Interviewer: The target is a lysozyme inhibitor LprI N-terminal domain-containing protein from Paracoccus sp. SM22M-07: MLPMLVKPALSQVQCPLPSMAECAIAFGTFSSQMSIDYCVSYLDHEYRNSIIEYVQCVDVDPSLSNAQKDRDTQYAISVYNQSIELFACRLRGDPIC

The binder is a nanobody, numbered sequentially along its chain, and it starts as: QVQLQESGGGLVQAGGSLRLSCAASGSISIFKDMGWYRQAPGKEREFVAAISRGGSTNYADSVKGRFTISRDNAKNTVYLQMNSLKPEDTAVYYCAVSLYGGDPPVYWGQGTQVTVSS

The two are predicted to dock like this:
Amino acid sequence: MLPMLVKPALSQVQCPLPSMAECAIAFGTFSSQMSIDYCVSYLDHEYRNSIIEYVQCVDVDPSLSNAQKDRDTQYAISVYNQSIELFACRLRGDPIC
Amino acid sequence: QVQLQESGGGLVQAGGSLRLSCAASGSISIFKDMGWYRQAPGKEREFVAAISRGGSTNYADSVKGRFTISRDNAKNTVYLQMNSLKPEDTAVYYCAVSLYGGDPPVYWGQGTQVTVSS
């Protein structure tokens, strides 16, 4: 019986891209001050951290060139900023965001 | 959640000066704009001054040239230097934060009393 050598875990796993923050993109106005406070906290903590984790994952990916790392990082920052803009739009009650 | 702590209010004679401070804490990174509002007895709350994270300022006409807003981003603190104070400046002064300049404030401080005697 020949021994099988298995390589260690892959180092080029694609970094998971965060989606838009659900509390910012949900339809309708906020139902309470408590839901506003939740979204503020989520955007400033859990969601912001998910964006940071993605950027850190991209930064250490050996399969990406420096130009590709920069583009993916700028895209993640733009997703974060768009979630904030959609939150602001929802707070104002604008019909189209 | 955001906490805003005002300080520096008090009693001063007309022509005098006061410096207000407001320290912000909590979930504050998304708020680009910090500012001051005031409410005199029997009046509606009115805008006084605001400053963006980048340092752009805006003032109510009634305070231009007398009041100066500034901020220390490292301390998350905004200041209002009030010079040449008049009795009509008597009010409760409120600190507030907004997502962007021109947006309605989302959170308010408890207020600090400023009283200008003749």

Where is the site?

Designer: On the target's helices, from Gln33 to Arg48 and from Tyr80 to Arg92, where hydrophobic and charged side chains mingle. The starting nanobody has no convincing placement there. All structures and effects on binding here are computed predictions, not measurements.

Interviewer: What does the binder swap isoleucine 30 to leucine, in CDR1, do?

Designer: It brings a predicted gain, and this mutant becomes the reference, the best design so far and the base for further swaps. The nanobody now settles, with Leu30 against the target's Val40, Leu43 and Asp44. The two side chains are isomers, so leucine's shape presumably suits this largely hydrophobic patch better.

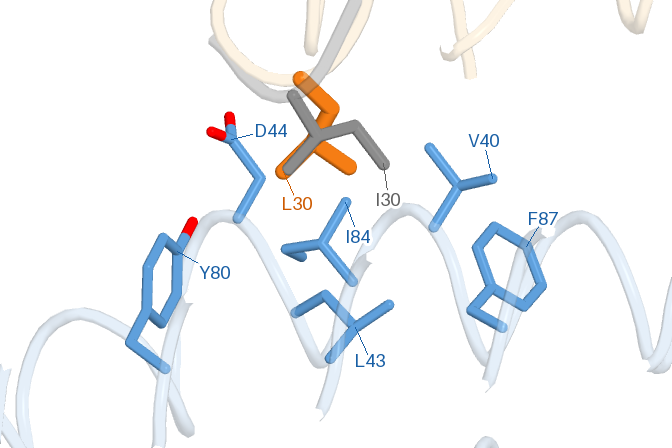
Isoleucine 30 to leucine near target Val40, Leu43 and Asp44, with the old side chain gray, the new one orange and target residues blue. In every panel, a dashed line is a polar contact in that particular model; only those that persist from model to model count as bonds in the text.

Interviewer: And tyrosine 100 to asparagine, in CDR3?

Designer: It ranks about level, so Tyr100 stays. The ring lies against the target's Ile84, Glu85 and Ala88, whereas asparagine only grazes Ala88, and binder Ser27 loses its hydrogen bond to target Asp44. Those contacts seem dispensable here.

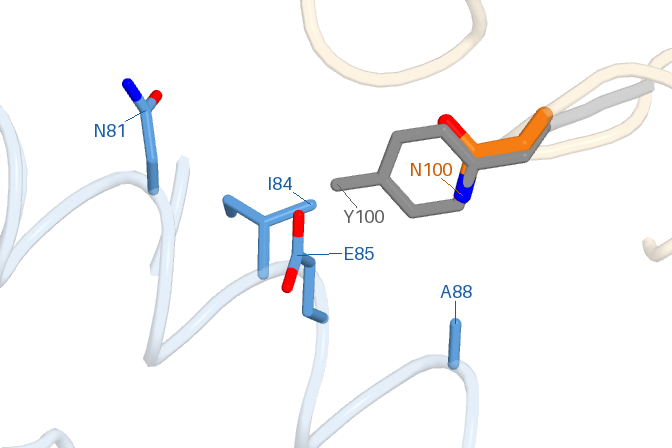
Tyrosine 100 to asparagine beside target Ile84, Glu85 and Ala88.

Interviewer: What about tyrosine 107 to phenylalanine, also in CDR3?

Designer: That is a large predicted loss. Tyr107 hydrogen-bonds to the target's Asp37 and rests on Val40, but the mutant has no reliable pose. Only the hydroxyl is removed, which suggests that bond matters.

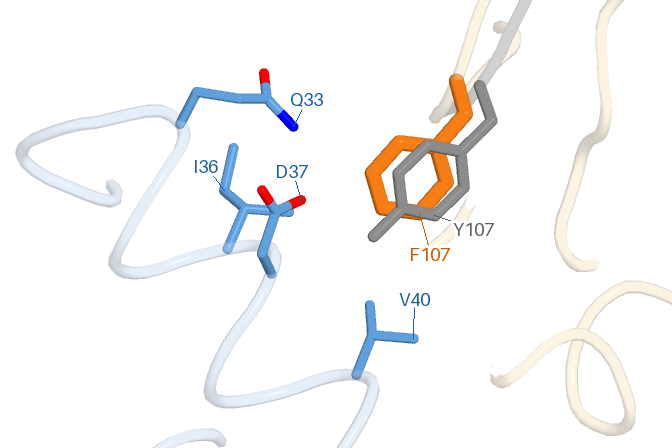
Tyrosine 107 to phenylalanine near target Asp37 and Val40.

Interviewer: And tyrosine 107 to tryptophan?

Designer: It ranks far worse, with no dependable placement. Tryptophan can donate a hydrogen bond, but from a different spot on a bulkier ring, so it probably cannot reproduce tyrosine's fit to the target's Asp37 and Val40. Tyr107 stays.

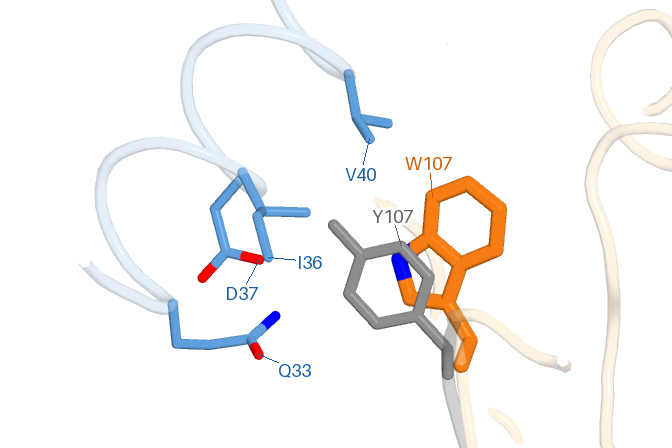
Tyrosine 107 to tryptophan, overlaid on the reference pose near target Asp37 and Val40.

Interviewer: Back in CDR1, how does serine 27 to histidine fare?

Designer: It is predicted to stabilize the complex and is carried forward. Serine touches and hydrogen-bonds to the target's Asp44. Histidine does both and also reaches Val40 and Ser41, and that wider coverage may be what helps.

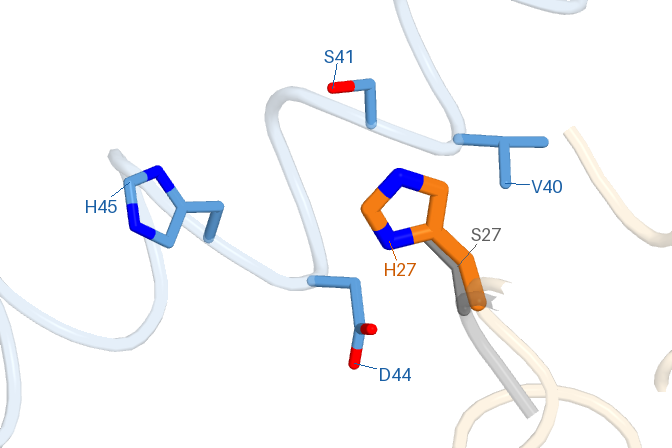
Serine 27 to histidine beside target Val40, Ser41 and Asp44.

Interviewer: What happens with valine 106 to tryptophan, in CDR3?

Designer: Predicted binding falls sharply, so the swap is dropped. Valine only brushes the target's Gln33, Ile36 and Leu91, and with tryptophan the pose becomes uncertain. Light contact apparently does not mean room for a large ring.

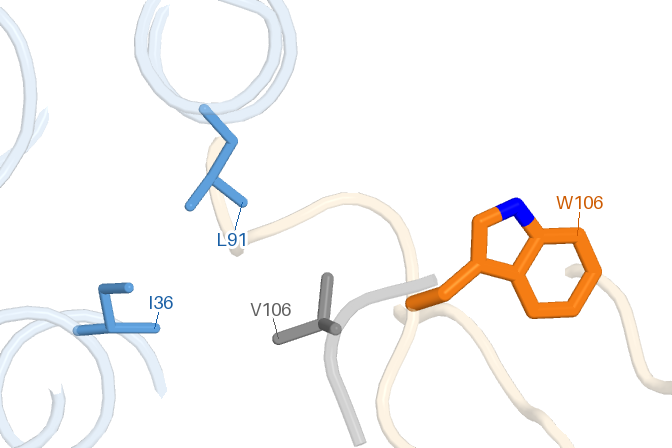
Valine 106 to tryptophan, overlaid on the reference pose near target Ile36 and Leu91.

Interviewer: And tyrosine 100 to glutamate?

Designer: This mutant ranks far below the reference and has no trustworthy pose. Neutral asparagine is tolerated, so losing the ring is unlikely to be the whole cause. More plausibly, a negative charge is unwelcome beside the target's Glu85.

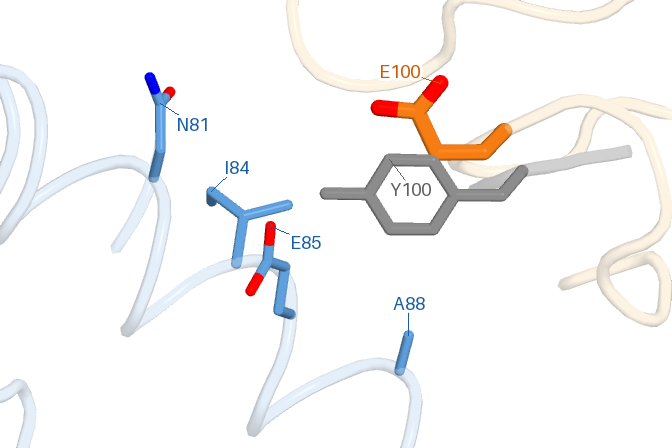
Tyrosine 100 to glutamate near target Ile84, Glu85 and Ala88.

Interviewer: What about leucine 30 to histidine?

Designer: It is predicted to diminish binding greatly. Leucine's packing on the target's Val40, Leu43 and Asp44 gives way to an unsettled complex. A flat, polar ring is probably a poor match for that patch.

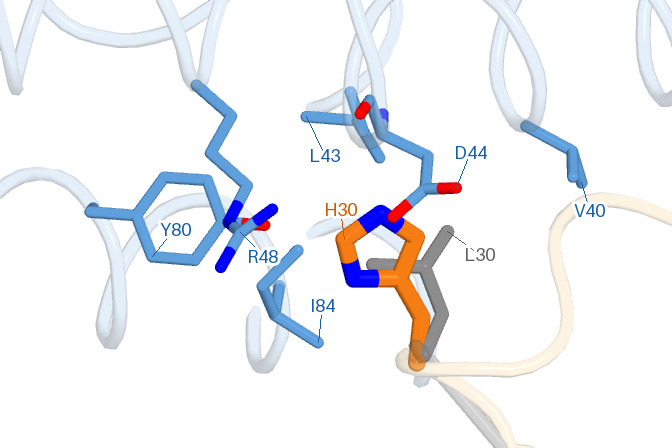
Leucine 30 to histidine, overlaid on the reference pose near target Val40, Leu43 and Asp44.

Interviewer: And valine 106 to proline?

Designer: A large predicted loss, with no clear placement. Valine's faint contacts hardly explain it. Proline restricts the backbone and removes its amide hydrogen, which may distort the loop next to binder Tyr107. Val106 stays.

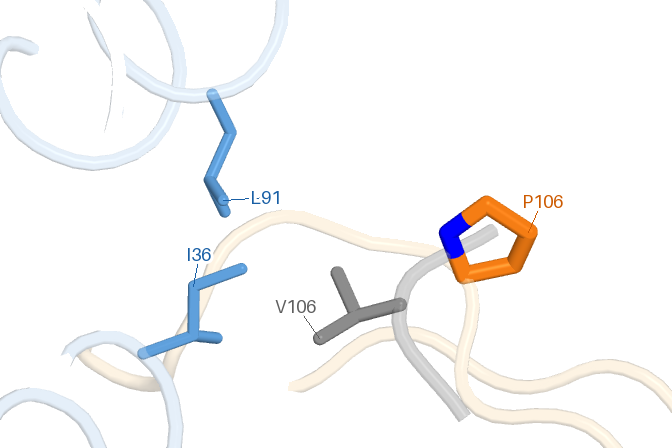
Valine 106 to proline, overlaid on the reference pose near target Ile36 and Leu91.

Interviewer: How does leucine 30 to tyrosine do?

Designer: It ranks far worse, and the nanobody no longer docks convincingly. The long, rigid side chain may not fit where leucine nestles against the target's Val40 and Leu43. Leu30 is retained.

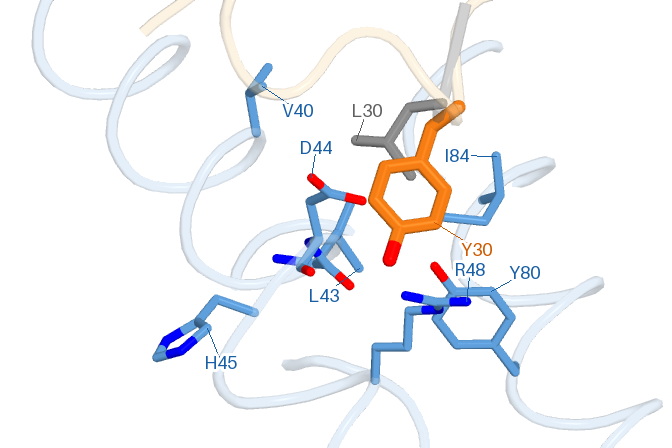
Leucine 30 to tyrosine, overlaid on the reference pose near target Val40, Leu43 and Asp44.

Interviewer: What does leucine 99 to valine do in CDR3?

Designer: It is predicted to boost binding and joins the reference. Both side chains sit on the target's Phe87 and Ala88. Elsewhere, binder Asp103 gains contact with target Arg92, while binder Tyr100 leaves target Ile84. The shorter side chain may let the loop reseat itself.

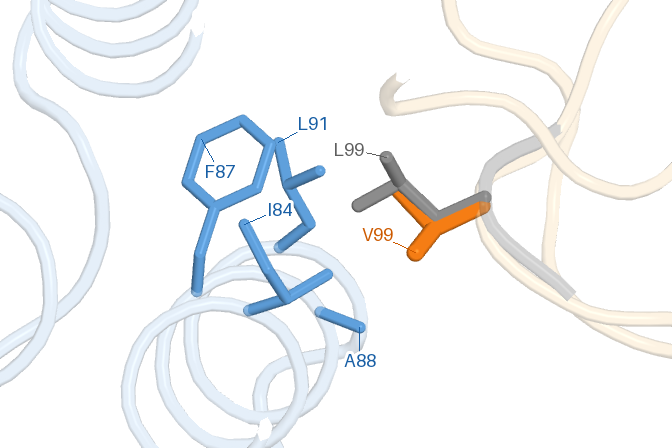
Leucine 99 to valine beside target Phe87 and Ala88.

Interviewer: What about aspartate 33 to glutamate in CDR1, serine 52 to threonine in CDR2 and glycine 101 to arginine in CDR3, all together?

Designer: The mutant ranks better, and all three are kept. None of these positions touches the target consistently, before or after, so contacts do not explain the result, and no single swap can take the credit.

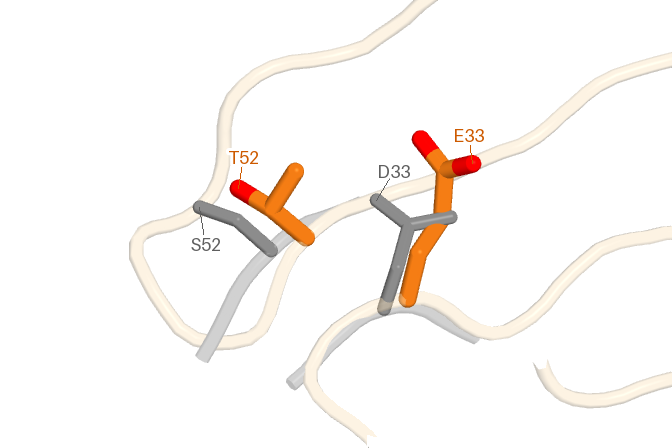
Aspartate 33 to glutamate and serine 52 to threonine, with no target residue close enough to draw.

Interviewer: And leucine 30 to isoleucine with phenylalanine 31 to glycine and tyrosine 107 to serine?

Designer: Together they are predicted to destabilize the complex severely, leaving no reliable pose. In the reference, all three binder residues lean on the target's Val40. Leu30 also meets Leu43, Asp44 and Ile84, and Tyr107 bonds to Asp37. Earlier mutants cast suspicion on positions 30 and 107, but Phe31's share is unknown. None of the swaps is kept.

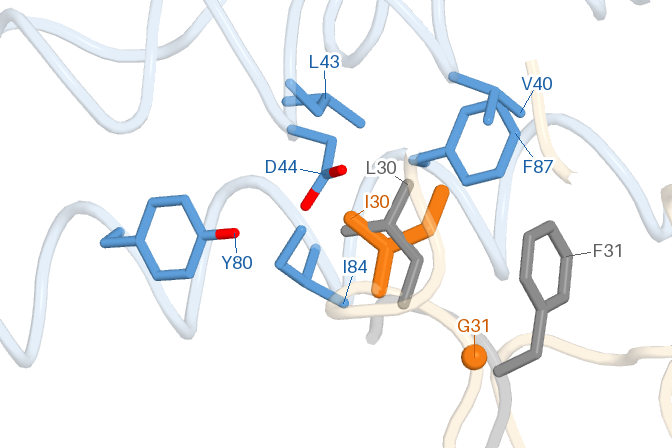
Leucine 30 to isoleucine and phenylalanine 31 to glycine near target Val40, Leu43 and Ile84.

Interviewer: How about serine 29 to arginine, in CDR1?

Designer: A predicted gain makes this the new reference. Serine's hydrogen bond to the target's Asp44 becomes a salt bridge. Arginine also lies against the target's Arg48, bringing like charges close, but the attraction and added packing appear to outweigh that.

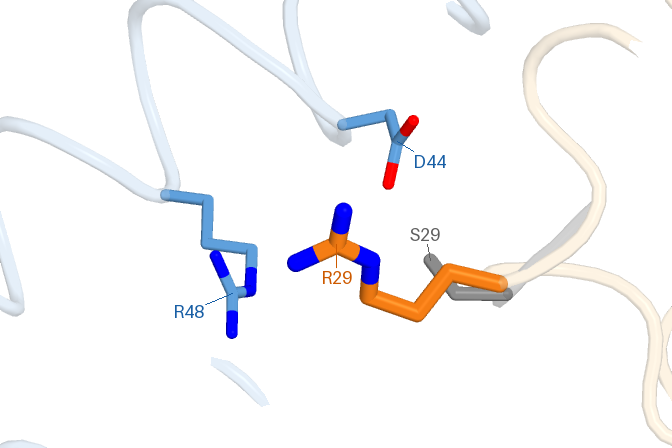
Serine 29 to arginine beside target Asp44 and Arg48.

Interviewer: And histidine 27 to serine?

Designer: The ranking is essentially unchanged, so His27 stays. Serine keeps the hydrogen bond to the target's Asp44 but gives up Val40 and Ser41. Histidine's earlier advantage seems to depend on context, perhaps fading now that binder Arg29 pairs with Asp44.

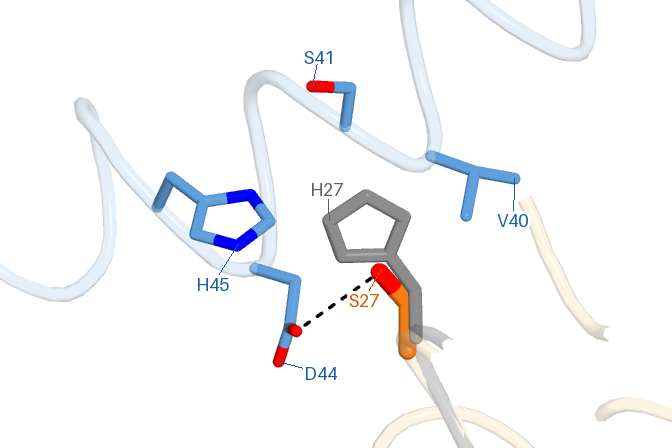
Histidine 27 to serine beside target Val40, Ser41 and Asp44.

Interviewer: What about leucine 30 to glycine?

Designer: It ranks far worse, with no credible pose. Glycine has no side chain to cover the target's Val40, Leu43, Asp44 and Ile84, and it may loosen the loop too. Leu30 remains.

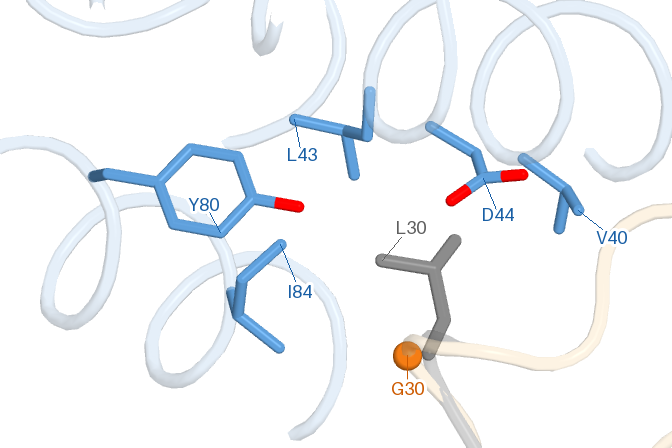
Leucine 30 to glycine, overlaid on the reference pose near target Val40, Leu43 and Ile84.

Interviewer: Which design comes out best overall?

Designer: The reference carrying His27, Arg29, Leu30, Glu33, Thr52, Val99 and Arg101. It ranks far above the start and has a confidently predicted interface: QVQLQESGGGLVQAGGSLRLSCAASGHIRLFKEMGWYRQAPGKEREFVAAITRGGSTNYADSVKGRFTISRDNAKNTVYLQMNSLKPEDTAVYYCAVSVYRGDPPVYWGQGTQVTVSS

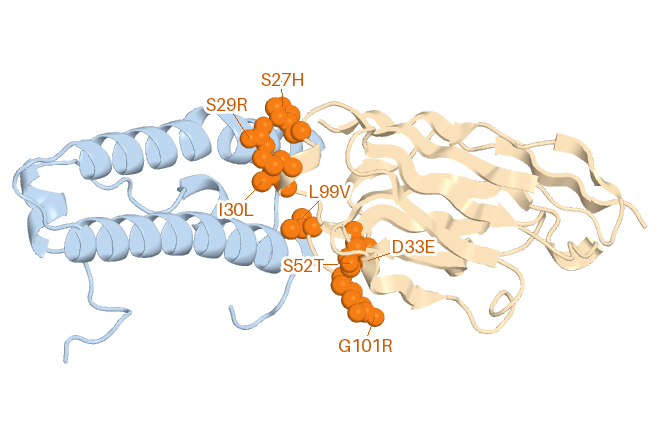
The whole final complex, with the target pale blue, the binder pale orange and side chains that differ from the start as orange spheres.

Interviewer: So what does this target want from a binder?

Designer: The predictions favor leucine at binder position 30, fitted against the target's Val40, Leu43 and Ile84, and tyrosine at 107, hydrogen-bonded to target Asp37. They favor arginine at 29, paired with target Asp44, while histidine or serine at 27 supplies a hydrogen bond to the same residue. On the target's other helical stretch, they prefer valine to leucine at 99, against Phe87 and Ala88. Binder Phe31 on target Val40, Gln1 bonded to Asp37, and Asp103 and Pro104 at Arg92 round out the modelled interface, with Asp103 forming a salt bridge, though none is tested alone.

The predictions argue against isoleucine, glycine, histidine or tyrosine at binder position 30, phenylalanine or tryptophan at 107, tryptophan or proline at 106, and a negative charge at 100, where neutral tyrosine and asparagine both serve.